# Fitting a minibinder to a MoaD/ThiS family protein

How does a binder grip a surface where oily side chains sit beside polar groups and exposed backbone? It must cover the former without stranding the latter, out of reach of both water and a hydrogen-bond partner. That is the problem this MoaD/ThiS family protein poses for an 88-residue minibinder.

Target: MRVTARYYNFFSTVTGKLSEQVDGKGKVTVRDLIERQVRRYGFKFRDLCFIRPIYSEKDYINICINTLDLNDRRKFPDGLDTSLSDGDTVSFGPVGGAA

Starting binder: SKVEELANKLKEVLKEYKAKVENFAAMPVGDDTVGIFIMVEISKEKGKKVVEEFKKLAKEFKASIKSVIKKIEGDNLLVAQINKKPNQ

The two are predicted to dock like this:
Amino acid sequence: MRVTARYYNFFSTVTGKLSEQVDGKGKVTVRDLIERQVRRYGFKFRDLCFIRPIYSEKDYINICINTLDLNDRRKFPDGLDTSLSDGDTVSFGPVGGAA
Amino acid sequence: SKVEELANKLKEVLKEYKAKVENFAAMPVGDDTVGIFIMVEISKEKGKKVVEEFKKLAKEFKASIKSVIKKIEGDNLLVAQINKKPNQ
């Protein structure tokens, strides 16, 4: 499995990169990718992934797969345990248009 | 809304300084707070001036700001987050 990680906003300043290729063996989930990147870049990376709404039961996830928001329960019922496919692009950071 | 007004004024500053917008987004960042996230390509000198204008706007709108100007893969980038409570 090979995926592209794309870094926006403070993710880019923490990693020092705009993008990179990430290789993994076997089944790799979004959770696995995050844990790998946390080992590489430190806890600042993990802190950026989760924008936590106060009084929510779940952490707010700051990640897209192929432009689709991981928080969309219809598209990603397994959340962080969603499996990544070869050629996927995983975007870290808020991605959108003008406010 | 005050968040929309602030976002529009921040965009006006970016346009005035001819910043190349890579990302401009607003999303929740806490209980009653909206974060305006900005990533632009701009020279270091112009970026410092943009940050000063952003600080003035943040103060006017009772918002907080954090920003970094950093060269990444040859690009001079200004990355900023302005946090605003929409009810203030």

Every structure and every effect on binding described here comes from computation, not experiment. Each variant is compared with the parent, the best design so far. Edited positions always belong to the binder, and the residues they touch belong to the target.

## 1. M27K+V29I+Q81E

The binder's M27 and V29, on its first strand, rest against target P94 and I51, while Q81, on its fourth, meets F10. Do charges and a longer branch suit these spots?

The variant underperforms in silico. K27 keeps P94 and hydrogen-bonds to Y60, but I29 and E81 only graze their partners. Looser packing may outweigh the new bond.

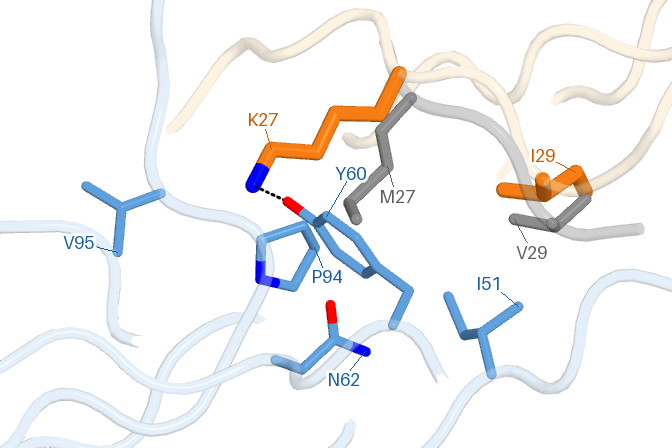
M27K and V29I near target I51, Y60 and P94, with old side chains gray, new ones orange and target residues blue. Throughout, dashed lines are the polar contacts of just the one model drawn; only those that persist from model to model count as bonds in the text.

## 2. S67P+K70Q+D75R

On the third strand, S67 has no steady partner, and K70 lies against target T13, hydrogen-bonding to its backbone. Fourth-strand D75 brushes L18. What follows from rearranging these charges and adding a proline?

Predicted affinity increases, and this variant becomes the parent. Q70 keeps T13 without the bond, P67 stays clear of the target, and R75 settles against L18. Arginine's long hydrocarbon stem plausibly covers leucine better than aspartate can, though no edit is isolated.

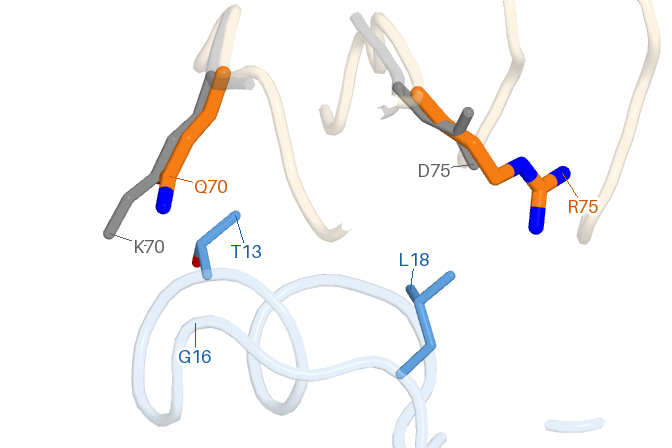
K70Q and D75R beside target T13, G16 and L18.

## 3. M27K+V29I+Q81E

M27 now touches target I51, Y60 and P94, with V29 on I51 and Q81 on F10. How do these edits fare in the new parent?

They are predicted to be neutral and are not kept. K27 bonds to the V95 backbone, I29 remains loose, and E81 holds F10. That retained contact may explain the milder result.

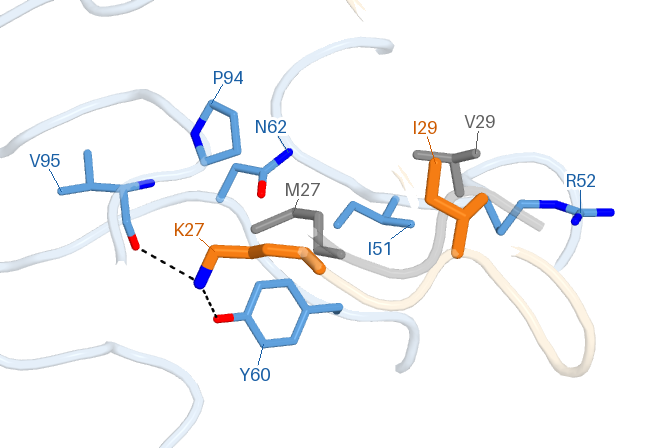
M27K and V29I near target I51, Y60, P94 and V95.

## 4. N23D+D31N+V79I

First-strand N23 hydrogen-bonds to target N9 and the P94 backbone. Loop residue D31 skims P53 and I54, and fourth-strand V79 covers N9, F10 and T13. Do near-identical replacements matter?

The modelled interaction gets much weaker. D23 loses the bonds, I79 loses T13, and N31 remains peripheral. Aspartate lacks asparagine's hydrogen-bond donor, and its charge may be costly in this sheltered spot.

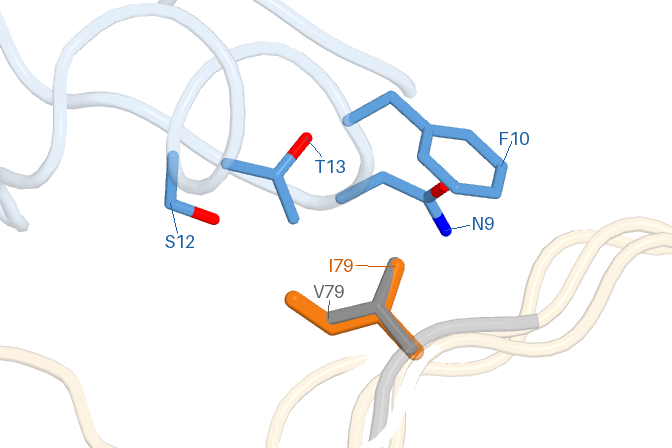
V79I against target N9, F10 and T13.

## 5. D31E+M39Q+A80V

Second-strand M39 lies across target Y8 and N9, whereas D31 just reaches P53 and I54, and A80 just reaches F10. Can an amide stand in for methionine?

This combination ranks far worse. Q39 bonds to the N9 backbone but gives up methionine's packing, and E31 and V80 make only glancing contacts. Uncovering the Y8 ring is a likely cost.

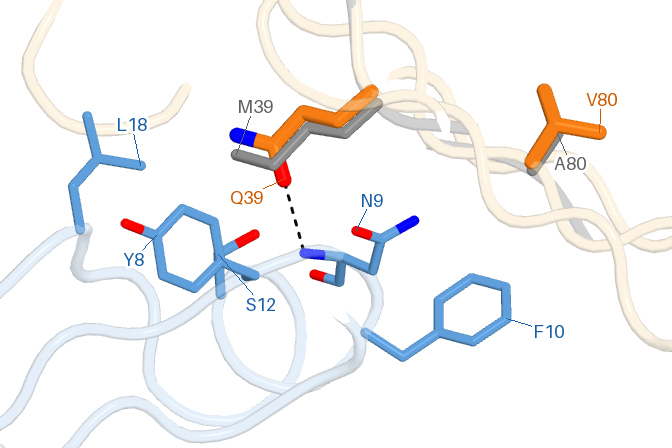
M39Q and A80V near target Y8, N9 and F10.

## 6. N23F+I38S+V79E

Three binder residues converge on target N9: N23 and the second-strand backbone of I38 bond to it, and V79 sits against it. What do a ring, a hydroxyl and an acid do here?

The variant badly underperforms in silico. With no reliable bound arrangement, its contacts cannot be read. Placing an acid beside F10 is one possible liability.

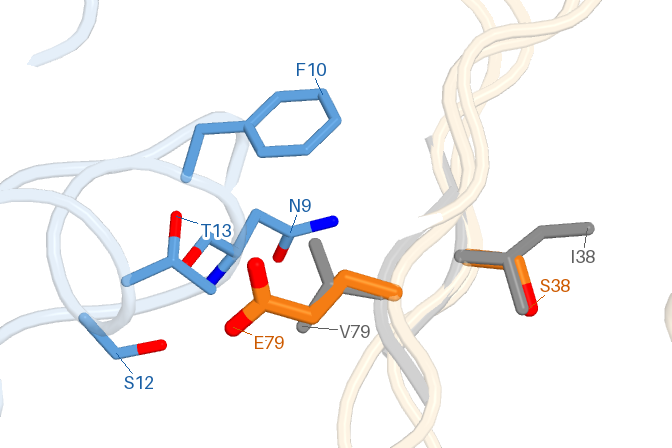
V79E and I38S near target N9, F10 and T13, laid onto the parent's pose.

## 7. M27I+M39Q+V79F

M27 spans target I51, Y60 and P94, M39 covers Y8 and N9, and V79 meets N9, F10 and T13. Is there room for a ring at 79?

Predicted affinity decreases sharply. F79 adds S12, but binder Q70 and I72 slip off T13, suggesting crowding. I27 keeps only P94, and Q39 again trades packing for a bond, so the blame may be shared.

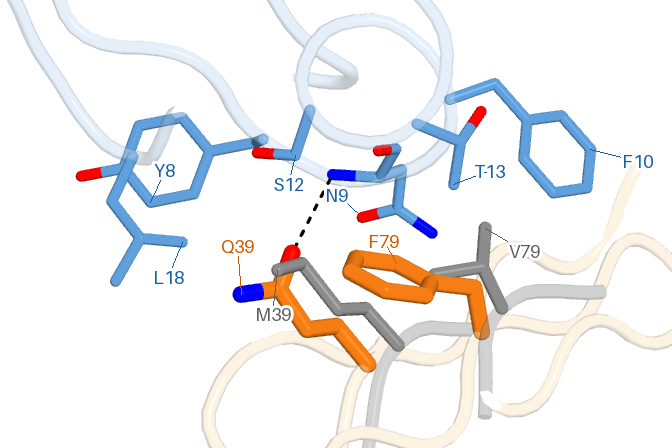
V79F and M39Q among target Y8, N9, F10, S12 and T13.

## 8. N23V+D31E+K66E

N23 bonds to target N9 and the P94 backbone, D31 skims P53 and I54, and third-strand K66 leans on F10. What if those bonds go and a charge is reversed?

The variant outperforms the parent in silico and replaces it. V23 nestles against Y8, E31 reaches I54 properly, and E66 keeps F10. Binder Q70 gains hydrogen bonds to S12 and T13, although I72 and V79 leave T13. Valine may repay the lost bonds by covering an aromatic ring, but the edits share the credit.

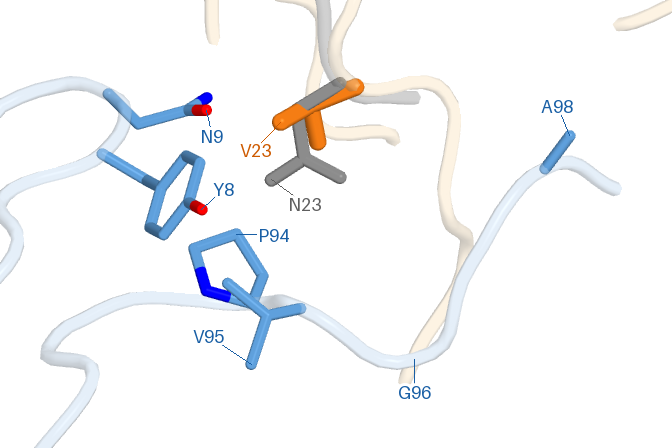
N23V beside target Y8, N9 and P94.

## 9. E22K+V23D+E66M

First-strand E22 brushes target Y8, V23 rests on it, and E66 lies against F10. Can charged and oily groups be redistributed?

These edits are predicted to be strongly deleterious. K22 has no steady partner, D23 only skims Y8, and M66 loosens on F10. As in variant 4, aspartate at 23 accompanies a large loss, suggesting that this spot dislikes an acid.

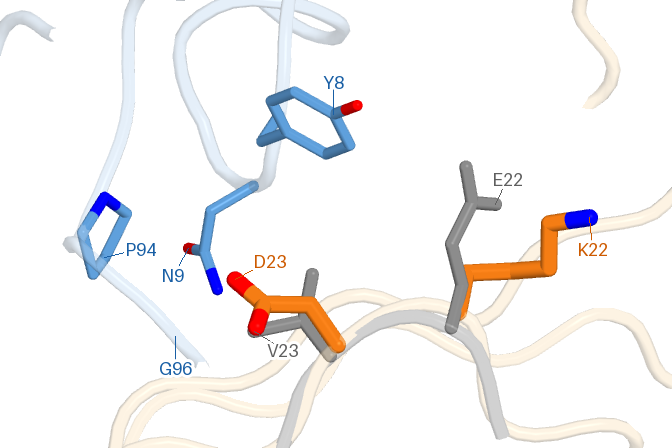
V23D and E22K near target Y8, N9 and P94.

## 10. V29F+I72F+E73G

V29 touches target I51, and third-strand I72 fits among S12, G16, K17 and L18. Loop residue E73 lies on L18 and bonds to its backbone. What comes of two rings and a glycine?

The modelled interaction gets far weaker, and no dependable complex emerges. The rings may be too bulky, and glycine has no side chain to offer L18.

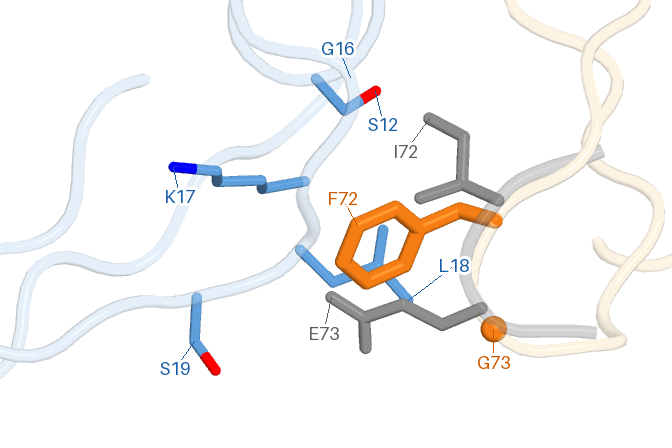
I72F and E73G by target S12, G16, K17 and L18, laid onto the parent's pose.

## 11. F37K+E73D+R75Q

Second-strand F37 covers target P94, while E73 and R75 flank L18. Will lysine and two shorter side chains serve?

The variant ranks far worse, and its placement on the target is uncertain. Lysine may be a poor cover for proline's nonpolar ring, and aspartate may fall short of the L18 backbone.

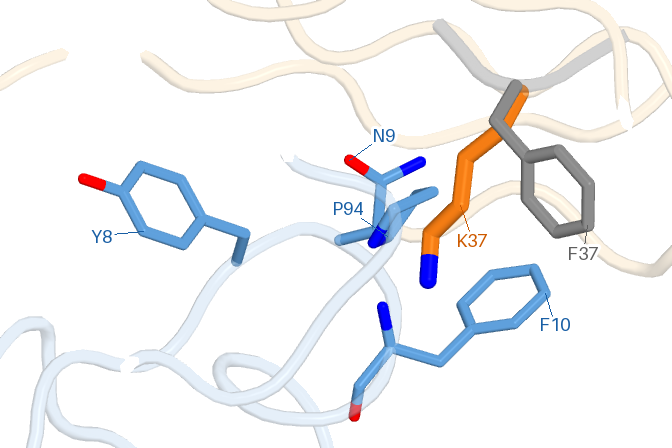
F37K near target N9 and P94, laid onto the parent's pose.

## 12. F24S+M39I+E73M

First-strand F24 has no steady partner, M39 covers target Y8 and N9, and E73 bonds to the L18 backbone. Are these side chains interchangeable with their replacements?

Predicted affinity decreases steeply, with no trustworthy binding geometry. Methionine cannot reproduce glutamate's hydrogen bonding, and branched isoleucine may not follow M39's path.

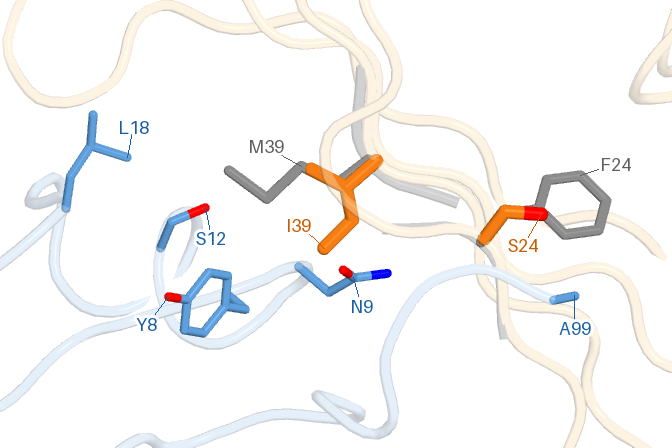
M39I and F24S with target Y8, N9 and A99, laid onto the parent's pose.

## 13. F37N+M39I+Q70K

F37 sits on target P94, M39 on Y8 and N9, and Q70 bonds to S12 and T13. What happens when lysine returns alongside two second-strand edits?

The set is predicted to be highly deleterious, leaving the docking unresolved. The starting design accommodates K70, so suspicion falls more on 37 and 39.

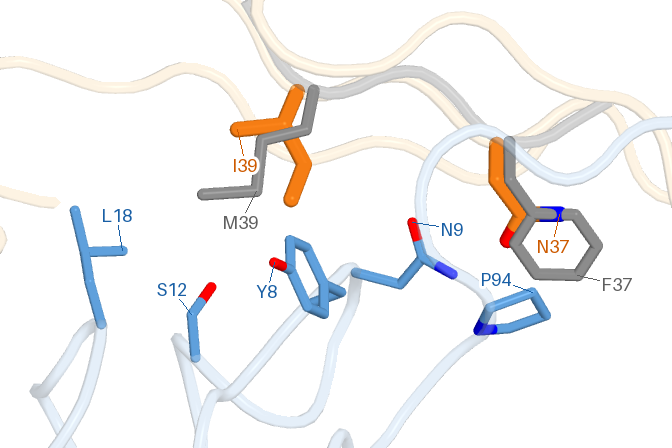
M39I and F37N near target Y8, N9 and P94.

## 14. F24W+I38V+E66D

F24 makes no lasting contact, I38's backbone bonds to target N9, and E66 touches F10. Does resizing them, with their chemistry preserved, register?

The variant ranks about level, so the parent stays. W24 skims the target's tail, V38 only grazes N9, and D66 keeps F10. These positions seem to allow some variation in size.

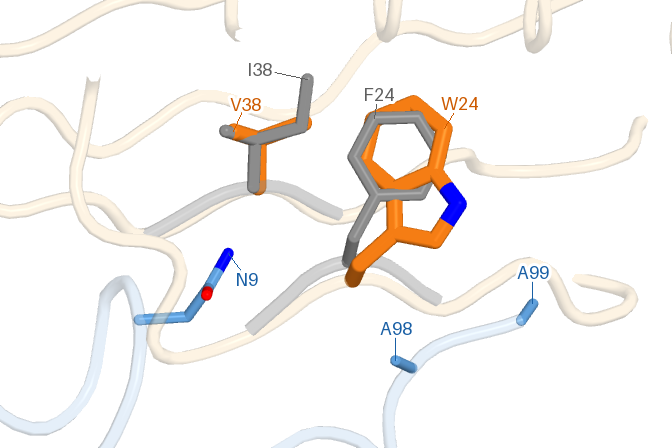
F24W and I38V near target N9, A98 and A99.

## 15. Q70Y+E73K+R75I

Q70 bonds to target S12 and T13, while E73 and R75 hold L18. How does this edge respond to more hydrophobic bulk and a reversed charge?

The variant underperforms heavily in silico and finds no convincing position. Losing the polar partners of S12, T13 and the L18 backbone could explain this.

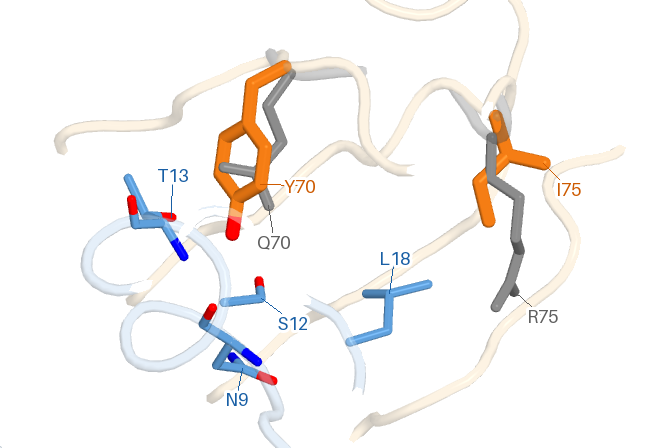
Q70Y and R75I near target S12, T13 and L18, laid onto the parent's pose.

## 16. E22K+F37E+A80S

E22 and fourth-strand A80 lightly touch target Y8 and N9, respectively, and F37 covers P94. Can a polar residue do the ring's job?

The modelled interaction gets weaker. E37 keeps P94 and bonds to N9, K22 drifts away, and S80 changes little. The new bond may not repay the cost of partly burying a charge.

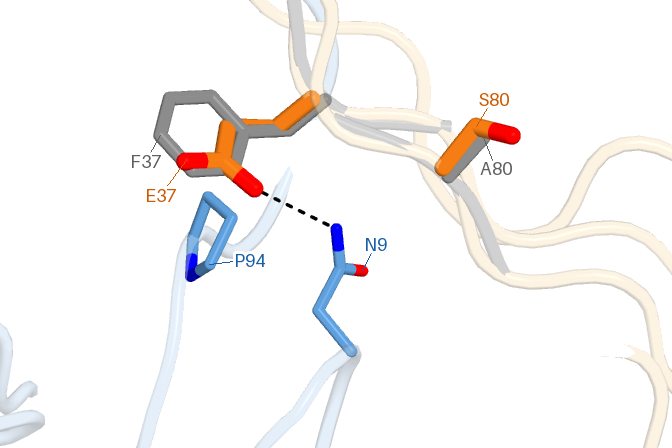
F37E and A80S beside target N9 and P94.

## 17. V68A+I72V+E73R

Third-strand V68 touches target F10, I72 lines the stretch from S12 to L18, and E73 bonds to the L18 backbone. What do two trims and an arginine bring?

The variant ranks much worse, with no credible complex. Smaller side chains may leave gaps. Every replacement of E73 accompanies such a result, though always with other edits.

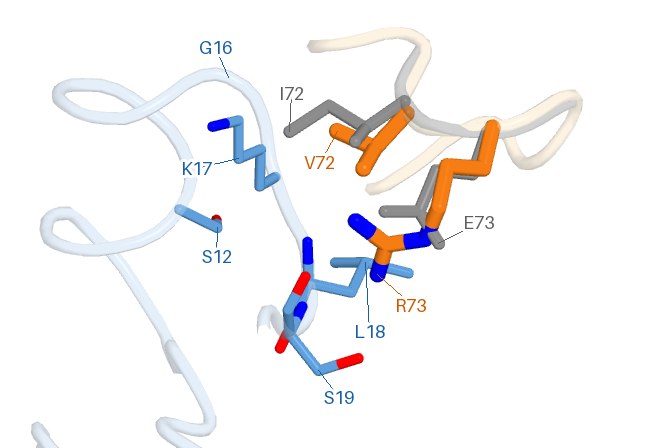
I72V and E73R by target S12, G16, K17 and L18, laid onto the parent's pose.

## 18. F24Y+E31S+F37L

F24 has no steady partner, E31 touches target I54, and F37 covers P94. Must residue 37 be aromatic?

Predicted affinity is essentially unchanged, and the parent is retained. L37 keeps P94, S31 keeps I54, and Y24 stays clear. Nonpolar bulk at 37 apparently suffices.

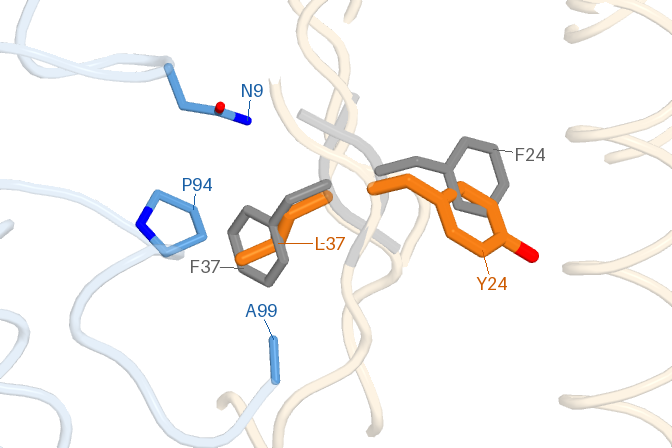
F37L and F24Y with target N9, P94 and A99.

## 19. F37Y+E66K+Q70E

F37 covers target P94, E66 touches F10, and Q70 bonds to S12 and T13. What do an extra hydroxyl and two charge changes do?

They are predicted to be deleterious. Y37 adds N9 and K66 keeps F10, but E70 loses glutamine's bonds, and binder I38 loses its backbone bond to N9. The missing bonds are a plausible cause.

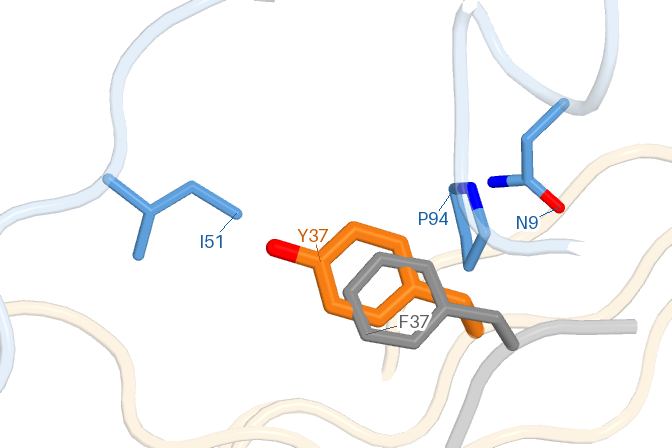
F37Y among target N9, I51 and P94.

## What this target wants

The best design is variant 8, carrying S67P+K70Q+D75R and N23V+D31E+K66E. It ranks better than the start, and its predicted interface is confident.

Final binder: SKVEELANKLKEVLKEYKAKVEVFAAMPVGEDTVGIFIMVEISKEKGKKVVEEFKKLAKEFKASIEPVIQKIEGRNLLVAQINKKPNQ

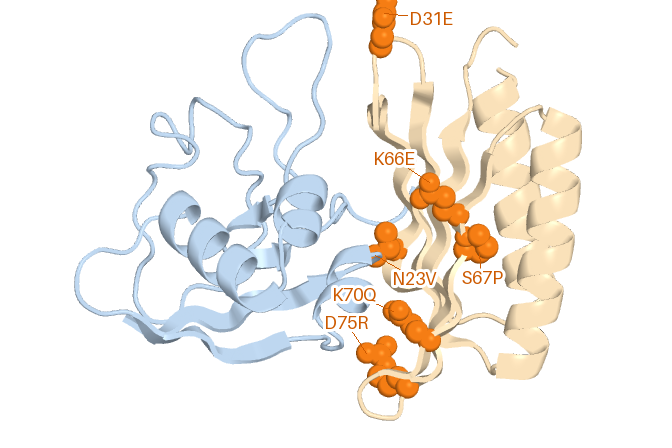
The final complex, with the target pale blue, the binder pale orange and side chains that differ from the start as orange spheres.

The predictions favor a nonpolar center on the binder's strands: compact V23 and flexible M39 over target Y8, V68 and V79 against F10, and phenylalanine or leucine at 37 on P94. Binder M27 and V29 extend that cover to Y60 and I51.

At the edge, they favor neutral Q70 bonding to target S12 and T13, I72 fitted beside G16, glutamate at 73 for the L18 backbone, and long R75 against L18. Binder positions 24, 31 and 66 appear more forgiving.

Because the edits come in groups, the cautions are inferences: avoid aspartate at 23, polar or charged residues at 37, larger or charged residues at 79, and replacement of M39 or E73. On this surface, a new hydrogen bond is seldom predicted to make up for lost packing.